Replacements in a minibinder against an Aureimonas PemK/MazF family toxin

The target was a type II toxin-antitoxin system PemK/MazF family toxin from Aureimonas.

Target sequence: MLTAISSATLLRRSPSGTAKRTRRATPIFRRGDIVRVPFPFVETNRTRNRPGLVVSNGTTSSRFGLLWVVMITGAGHEPWPEDVDVGPSHADFGLAIPSRIRVAKIAAISASQASLVGQIDKTILDAVMKRVRAIVGLD

Starting binder sequence: GEEEEEEGELFEFTALDEDTAVVKFSPAATEENAARIAALIKSRGYENVILDLRDSAEKAREFYRIFKPSFRVREINVQ

A model of the two together, with the target as the first chain:
Amino acid sequence: MLTAISSATLLRRSPSGTAKRTRRATPIFRRGDIVRVPFPFVETNRTRNRPGLVVSNGTTSSRFGLLWVVMITGAGHEPWPEDVDVGPSHADFGLAIPSRIRVAKIAAISASQASLVGQIDKTILDAVMKRVRAIVGLD
Amino acid sequence: GEEEEEEGELFEFTALDEDTAVVKFSPAATEENAARIAALIKSRGYENVILDLRDSAEKAREFYRIFKPSFRVREINVQ
């Protein structure tokens, strides 16, 4: 009573490997990218589109569709101890105004809601990652 | 506060599909800025670029020239 159709059907119906389900129009983001994202503000329980810096690796995006993003703010606000200045090259990174990376403000954001603005240089990224490591207790 | 802060971006790109990007330009963007973002977009594997020039028509030829060597370029223009 064994049928070859049943076996072939089972093999075709059963996904035997990993397959990416959503590949359309999803940009590849990398750590160090500056993105515009809907950033949640805890104080008001609202979201606003803000520039931010991607600090997560590509596995977080490819497996979960998520970015870990620290907020970027204008340099005119009162500085926090963990802030990293973007410096005079902010326009090279896609930012129109002098800016600070506010490492203490982090959020998990859907990659599908992000747009690419630019990328910071390695020196600034290394400084940010040092603060991230300190905040999470890995230093 | 920071929630109400206005920040401008010089460029914004959106993926249309796996190898096509739409790039919108701020009026404040320069040729140097455009060259940097073009290199970034190329490094991400896009081969086709749609330049949205509706808000930056006076710089359209300059930006087209910057992108043309690296991409298959199309434009969205005002008429």

All structures and effects on binding described here came from computational prediction, not laboratory measurement.

Relative to the starting binder, E6K/S43M weakened the predicted association with the target. Binder E6 in the N-terminal loop and S43 in the first helix had only grazed target R50 and R30, respectively, and the mutant could not be placed reliably. A lysine near R50 may have been repelled, but neither replacement was tested alone.

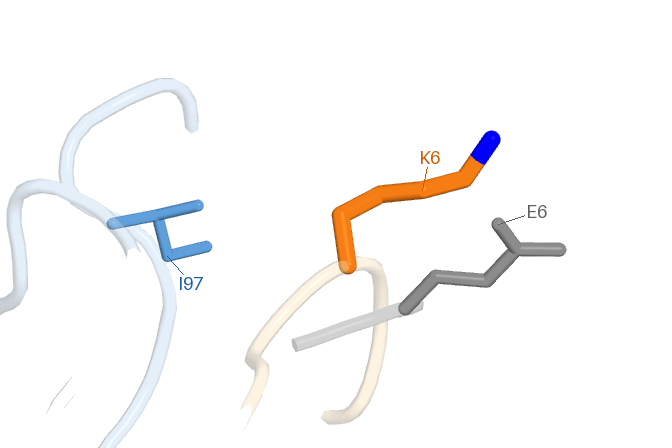
E6K is shown with target I97, with the old side chain gray, the new one orange and target residues blue. Only one of the repeated predictions is pictured each time, with dashes for its possible hydrogen bonds; the text follows the consensus of the predictions, so the two can differ.

The G8Y/V22L mutant appeared in the model to bind more strongly and became the parent sequence. Binder G8 had offered only a backbone hydrogen bond to target A96. In a shifted pose, Y8 kept that bond, packed against target P51, L95 and I97, and hydrogen-bonded to the G74 backbone. Binder position 22 made no stable contact before or after, so the added ring was the likelier contributor.

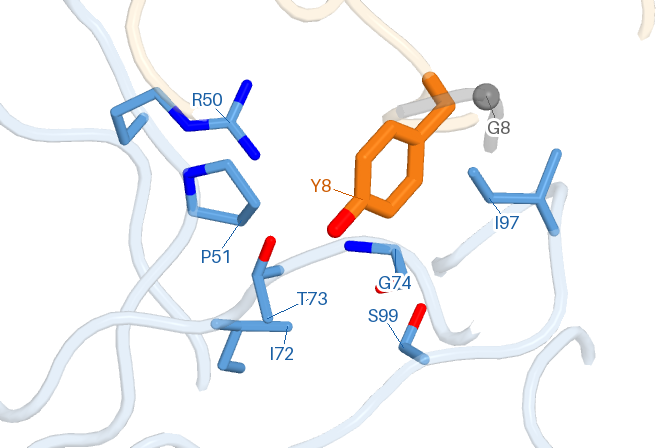
G8Y is shown with target R50, P51, I72, T73, G74, I97 and S99.

Predicted affinity following L16Y/R54L turned out much higher, and both replacements were carried forward. Binder Y16, in the first strand, only brushed target R21, R23 and R24, while loop position 54 lost a marginal contact with target L2. These contacts hardly explained the gain, although the pose shifted, bringing binder T14 against target S115 and binder D52 against target G17 and T18.

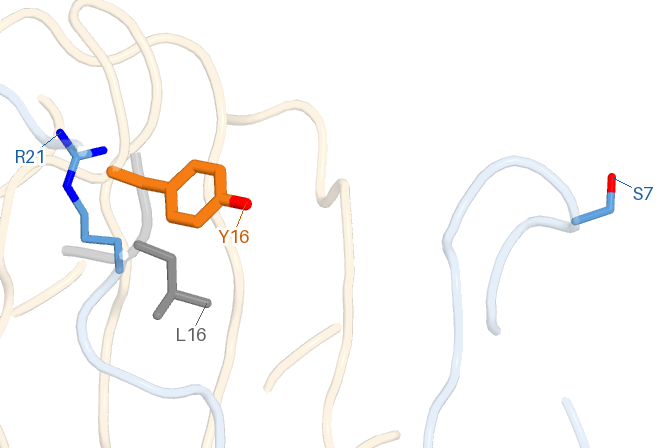
L16Y is shown with target S7 and R21.

The computed affinity of E3L/E75L decreased sharply, and no dependable pose emerged. Binder E3 had lain against target F41 and R48, hydrogen-bonded to T44 and formed a salt bridge with R46, while binder E75, in the fourth strand, had paired with target R12. Leucine could supply none of these polar bonds.

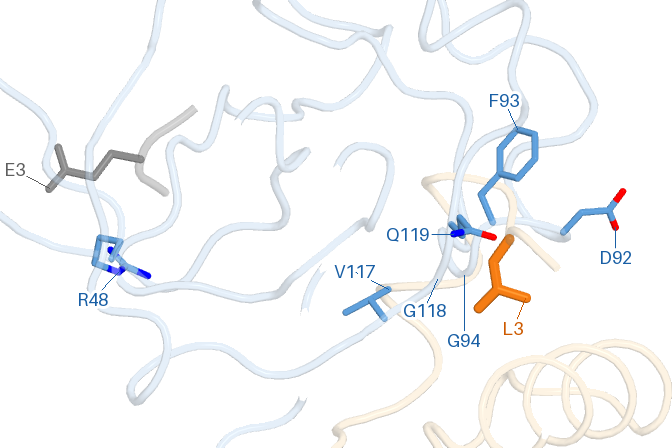
E3L, overlaid on the parent pose, is shown with target R48, D92, F93 and G94.

Carrying R36K, the binder was essentially unchanged in predicted binding, and the parent sequence was retained. The lysine, in the first helix, still rested on target D92 but lacked the arginine's salt bridge, suggesting that this ion pair contributed little.

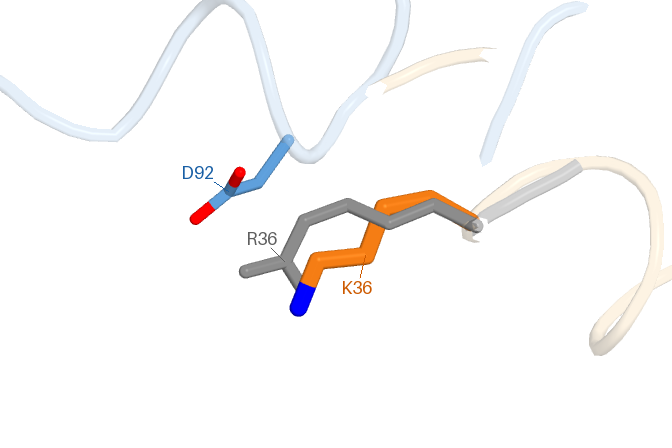
Binder R36K is shown with target D92.

Relative to the parent sequence, G1Y/L40G greatly weakened the modelled association. Binder position 1 skimmed target H77 with either residue, whereas glycine at position 40 gave up the leucine's packing against target L116, G118 and Q119. Losing that nonpolar cover, and perhaps destabilizing the first helix, was the more plausible cause.

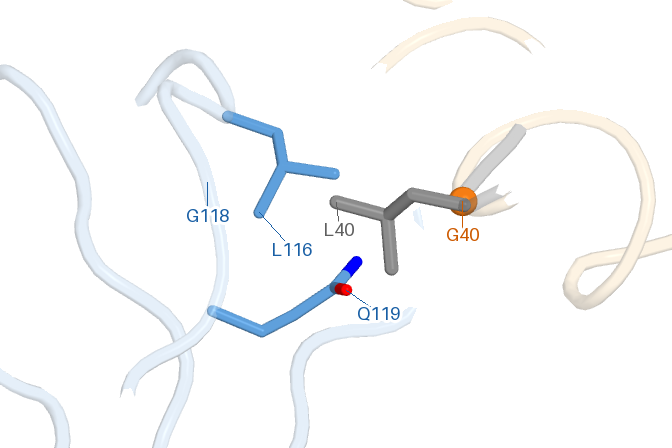
L40G is shown with target L116, G118 and Q119.

It seemed from the prediction that F13I/K24A bound far less strongly than the parent sequence, with no trustworthy pose. Binder F13, in the first strand, had joined target L116 through backbone hydrogen bonding and packing, while K24, in the second, had lightly touched target T18 and A19. The two effects could not be separated.

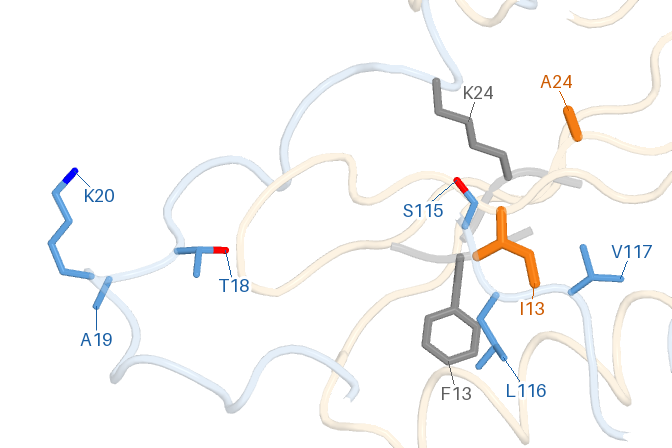
F13I/K24A is shown with target T18, A19, K20, S115, L116 and V117.

Predicted affinity following Y8E/A15P was much lower. Binder E8 barely reached target A96 and lost the tyrosine's contacts with P51, G74, L95 and I97, while binder P15 lost the alanine's packing on target A25 and P27. The pose also moved. A charge probably suited the largely nonpolar site poorly, and proline may have distorted the first strand.

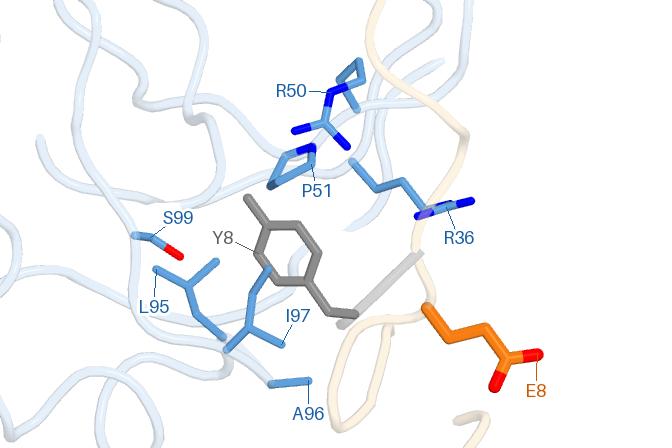
Y8E is shown with target P51, L95, A96, I97 and S99.

The expected affinity of L10F/E12S fell steeply, and the complex could not be modelled with confidence. Binder L10 had fitted against target A91, G94, L95 and A96, with a backbone bond to G94, while binder E12 had engaged target R36 and S115. The larger ring may have crowded the loop, and serine could not form the salt bridge to target R36.

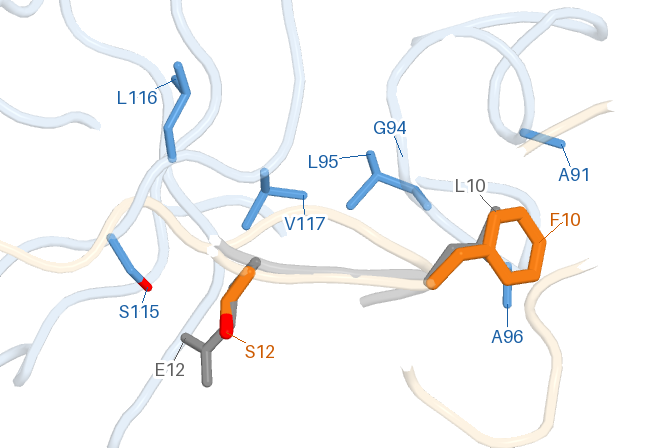
L10F/E12S, overlaid on the parent pose, is shown with target A91, G94, L95, A96 and S115.

Carrying E2Q/N77D, the binder was impaired in predicted binding. Binder E2 had formed salt bridges with target R102 and K105, whereas Q2 made no lasting contact, and neighboring E3 lost its hold on target F41 and T44. In the fourth strand, binder D77 exchanged contacts with target S14 and T18 for a salt bridge to R12, which evidently did not compensate.

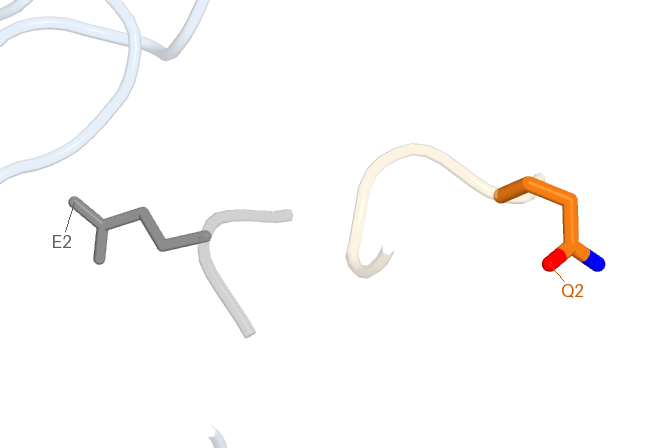
The E2Q site is shown with the parent overlaid on the mutant pose and no target residue close enough to draw.

F13V strengthened the predicted association and was adopted into the parent sequence. Binder V13 preserved both the backbone bond and the packing with target L116, while adjacent E12 moved off target S115 and packed on target R36. The contacts did not clearly explain the gain, but the aromatic ring was dispensable. The earlier F13I/K24A loss could therefore have reflected either isoleucine's extra bulk or K24A.

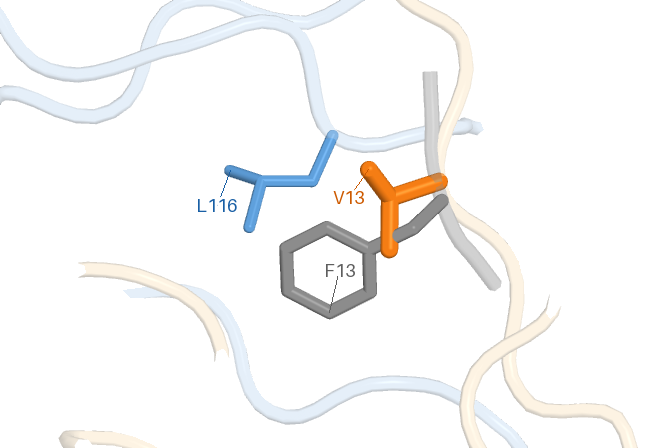
F13V is shown with target L116.

The R44F/Y46P mutant was predicted to bind far less strongly and had no reliable pose. Binder R44, in the first helix, had formed a salt bridge with target D33 and a hydrogen bond to the I28 backbone, despite lying near target R30. Phenylalanine could make neither. Binder Y46 had only grazed target P27 and I28, though proline might have altered its loop.

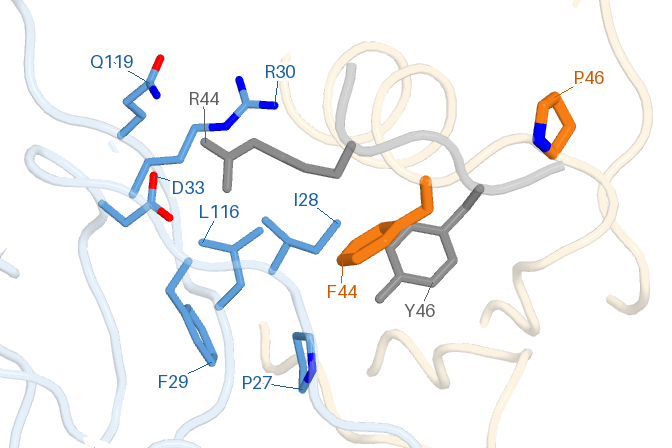
R44F/Y46P, overlaid on the parent pose, is shown with target P27, I28, R30 and D33.

Computed affinity following Y8F/E9V turned out about the same, and the parent sequence was kept. In a shifted pose, binder F8 lacked the tyrosine's hydrogen bonds to target T73, G74 and S99 but still packed on P51, I72, T73 and I97. Binder V9 stayed against target R36, P51 and V117 without the glutamate's salt bridge. Packing thus seemed more important than polar side-chain bonds at both positions.

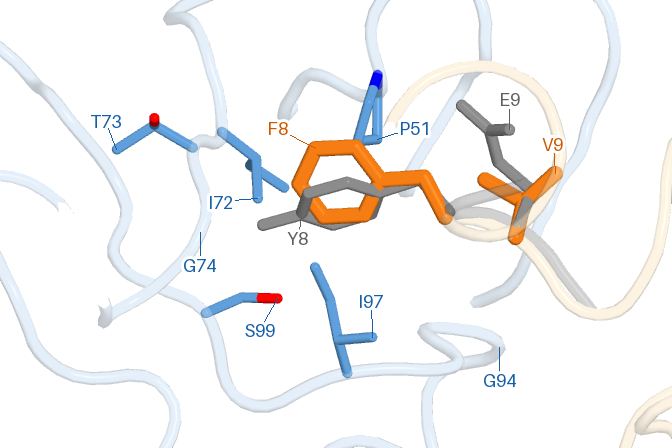
Y8F/E9V is shown with target P51, I72, T73, G74, I97 and S99, the parent overlaid on the mutant pose.

The predicted affinity of E2Q/E9I was maintained, and neither replacement was adopted. Binder Q2 lost both salt bridges but this time stayed on target M71 and H77 and hydrogen-bonded to R102, while binder I9 packed on target R36 and V117. Charge at position 2 was apparently not essential, so the E2Q/N77D loss could not be assigned to E2Q alone.

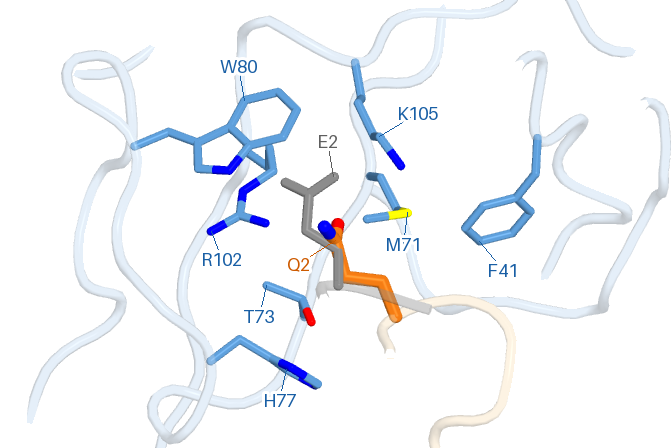
E2Q is shown with target M71, T73, H77, R102 and K105.

Carrying E3L/N33M, the binder was severely impaired in modelled binding. Binder L3 lost the contacts with target F41, T44 and R48, the pose shifted, and binder E5 left target R50 and G74. M33, in the binder's first helix, packed more closely on target A91 than asparagine had. Both mutants containing E3L fared poorly, suggesting that the glutamate anchored the loop.

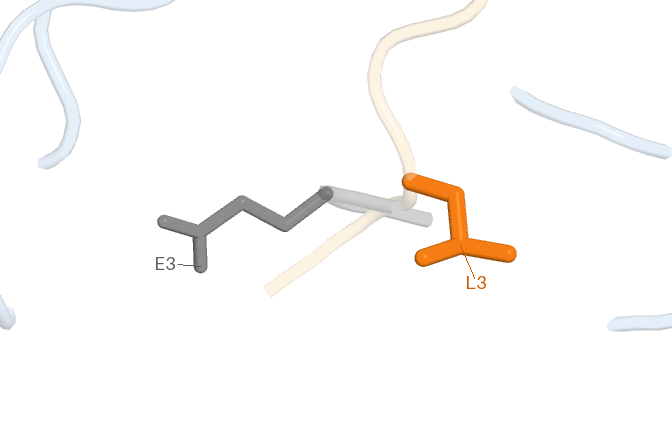
The E3L site is shown with the parent overlaid on the mutant pose and no target residue close enough to draw.

Relative to the parent sequence, Y8S/F11P markedly weakened the predicted association. Binder S8 gave up the tyrosine's extensive contacts and merely brushed target R36. In the first strand, binder P11 lost the phenylalanine's packing on target G94, and the pose changed. The result again fitted a need for a ring at position 8, although a proline again confounded the comparison.

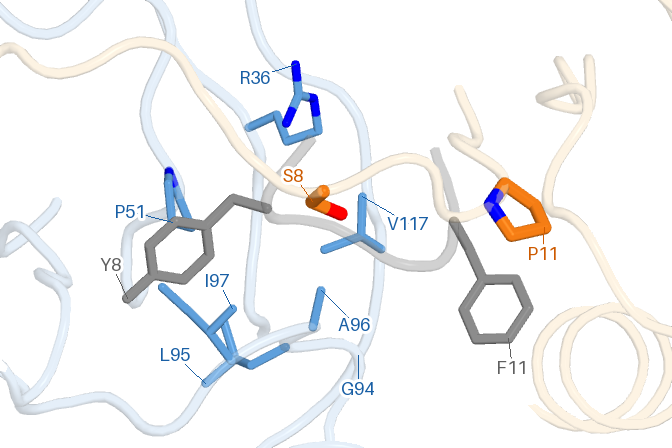
Y8S/F11P is shown with target R36, P51, G94, L95, A96, I97 and V117.

The E9R/E12D mutant seemed, by prediction, to bind about as strongly as the parent sequence, which was retained. In a shifted pose, binder R9 packed on target R36 and V117 despite the like charge, while binder D12 kept the salt bridge to target R36 and hydrogen-bonded to S115. An acid at position 12 may have sufficed to pair with that arginine.

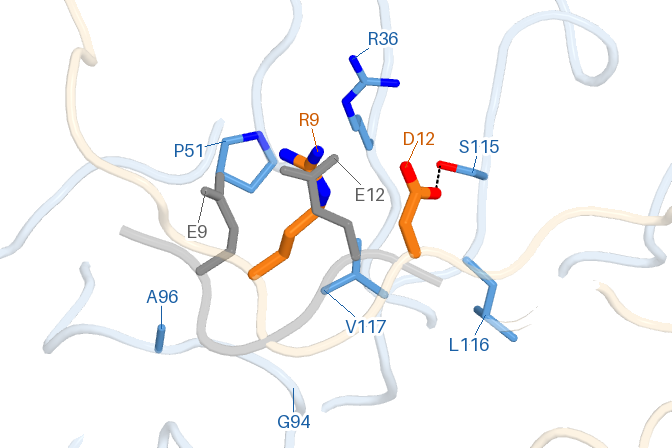
E9R/E12D is shown with target R36, P51, S115 and V117.

Predicted affinity following F11M was essentially unchanged, and the replacement was not kept. Binder M11 only skimmed target G94, on which phenylalanine had packed, implying that the ring added little.

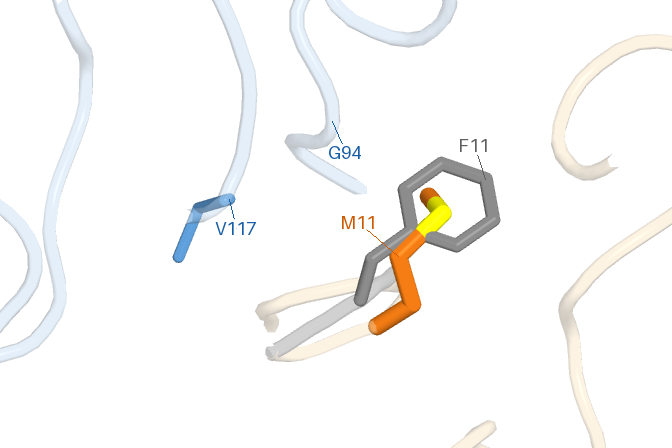
F11M is shown with target G94 and V117.

The computed affinity of E5I/R44H decreased. Binder I5 lost the glutamate's salt bridge to target R50 and hydrogen bonds to G74 and H77, and the pose shifted. Binder H44 hydrogen-bonded to target R30 and D33 but lacked the arginine's salt bridge and its bond to I28. Either loss could have been responsible.

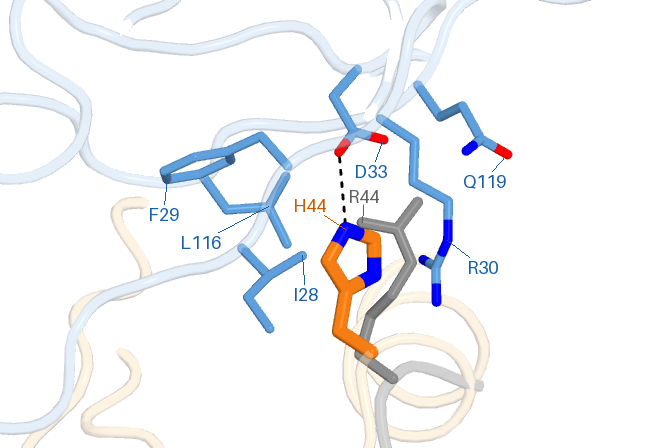
R44H is shown with target I28, R30, D33 and L116.

The best design combined G8Y/F13V/L16Y/V22L/R54L. It had a confidently modelled interface and was predicted to bind far more strongly than the starting binder.

Final binder sequence: GEEEEEEYELFEVTAYDEDTALVKFSPAATEENAARIAALIKSRGYENVILDLLDSAEKAREFYRIFKPSFRVREINVQ

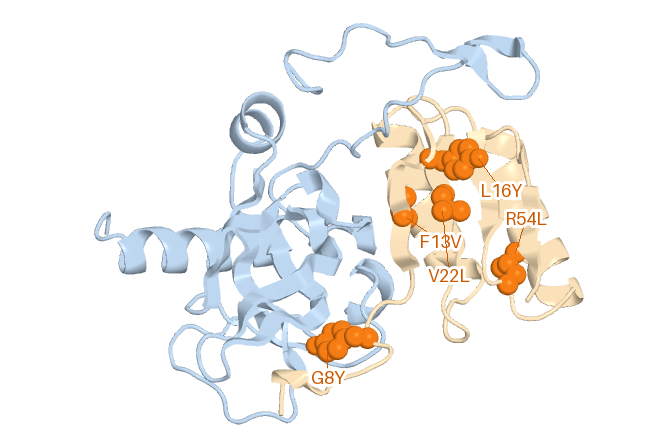
The final complex is shown with the target pale blue, the binder pale orange and the replaced side chains as orange spheres.

Overall, the predictions favored an acidic N-terminal loop against the basic target surface, particularly binder E3 near target T44 and R48 and binder E5 near target R50. They favored an aromatic ring at binder position 8 against target P51, I72 and I97, leucine at 10 against target G94 and A96, an acid at 12 for target R36, and valine at 13 against target L116. In the binder's first helix, L40 covering target L116 and R44 pairing with target D33 appeared worth keeping. Y16 and L54 together brought the largest predicted step up, for unclear reasons, while binder positions 9, 11 and 36 tolerated the side chains noted above, apart from proline. The predictions disfavored leucine at binder position 3, small or acidic residues at 8, glycine at 40 and prolines at 11, 15 or 46, although each of these was tested only alongside a second replacement.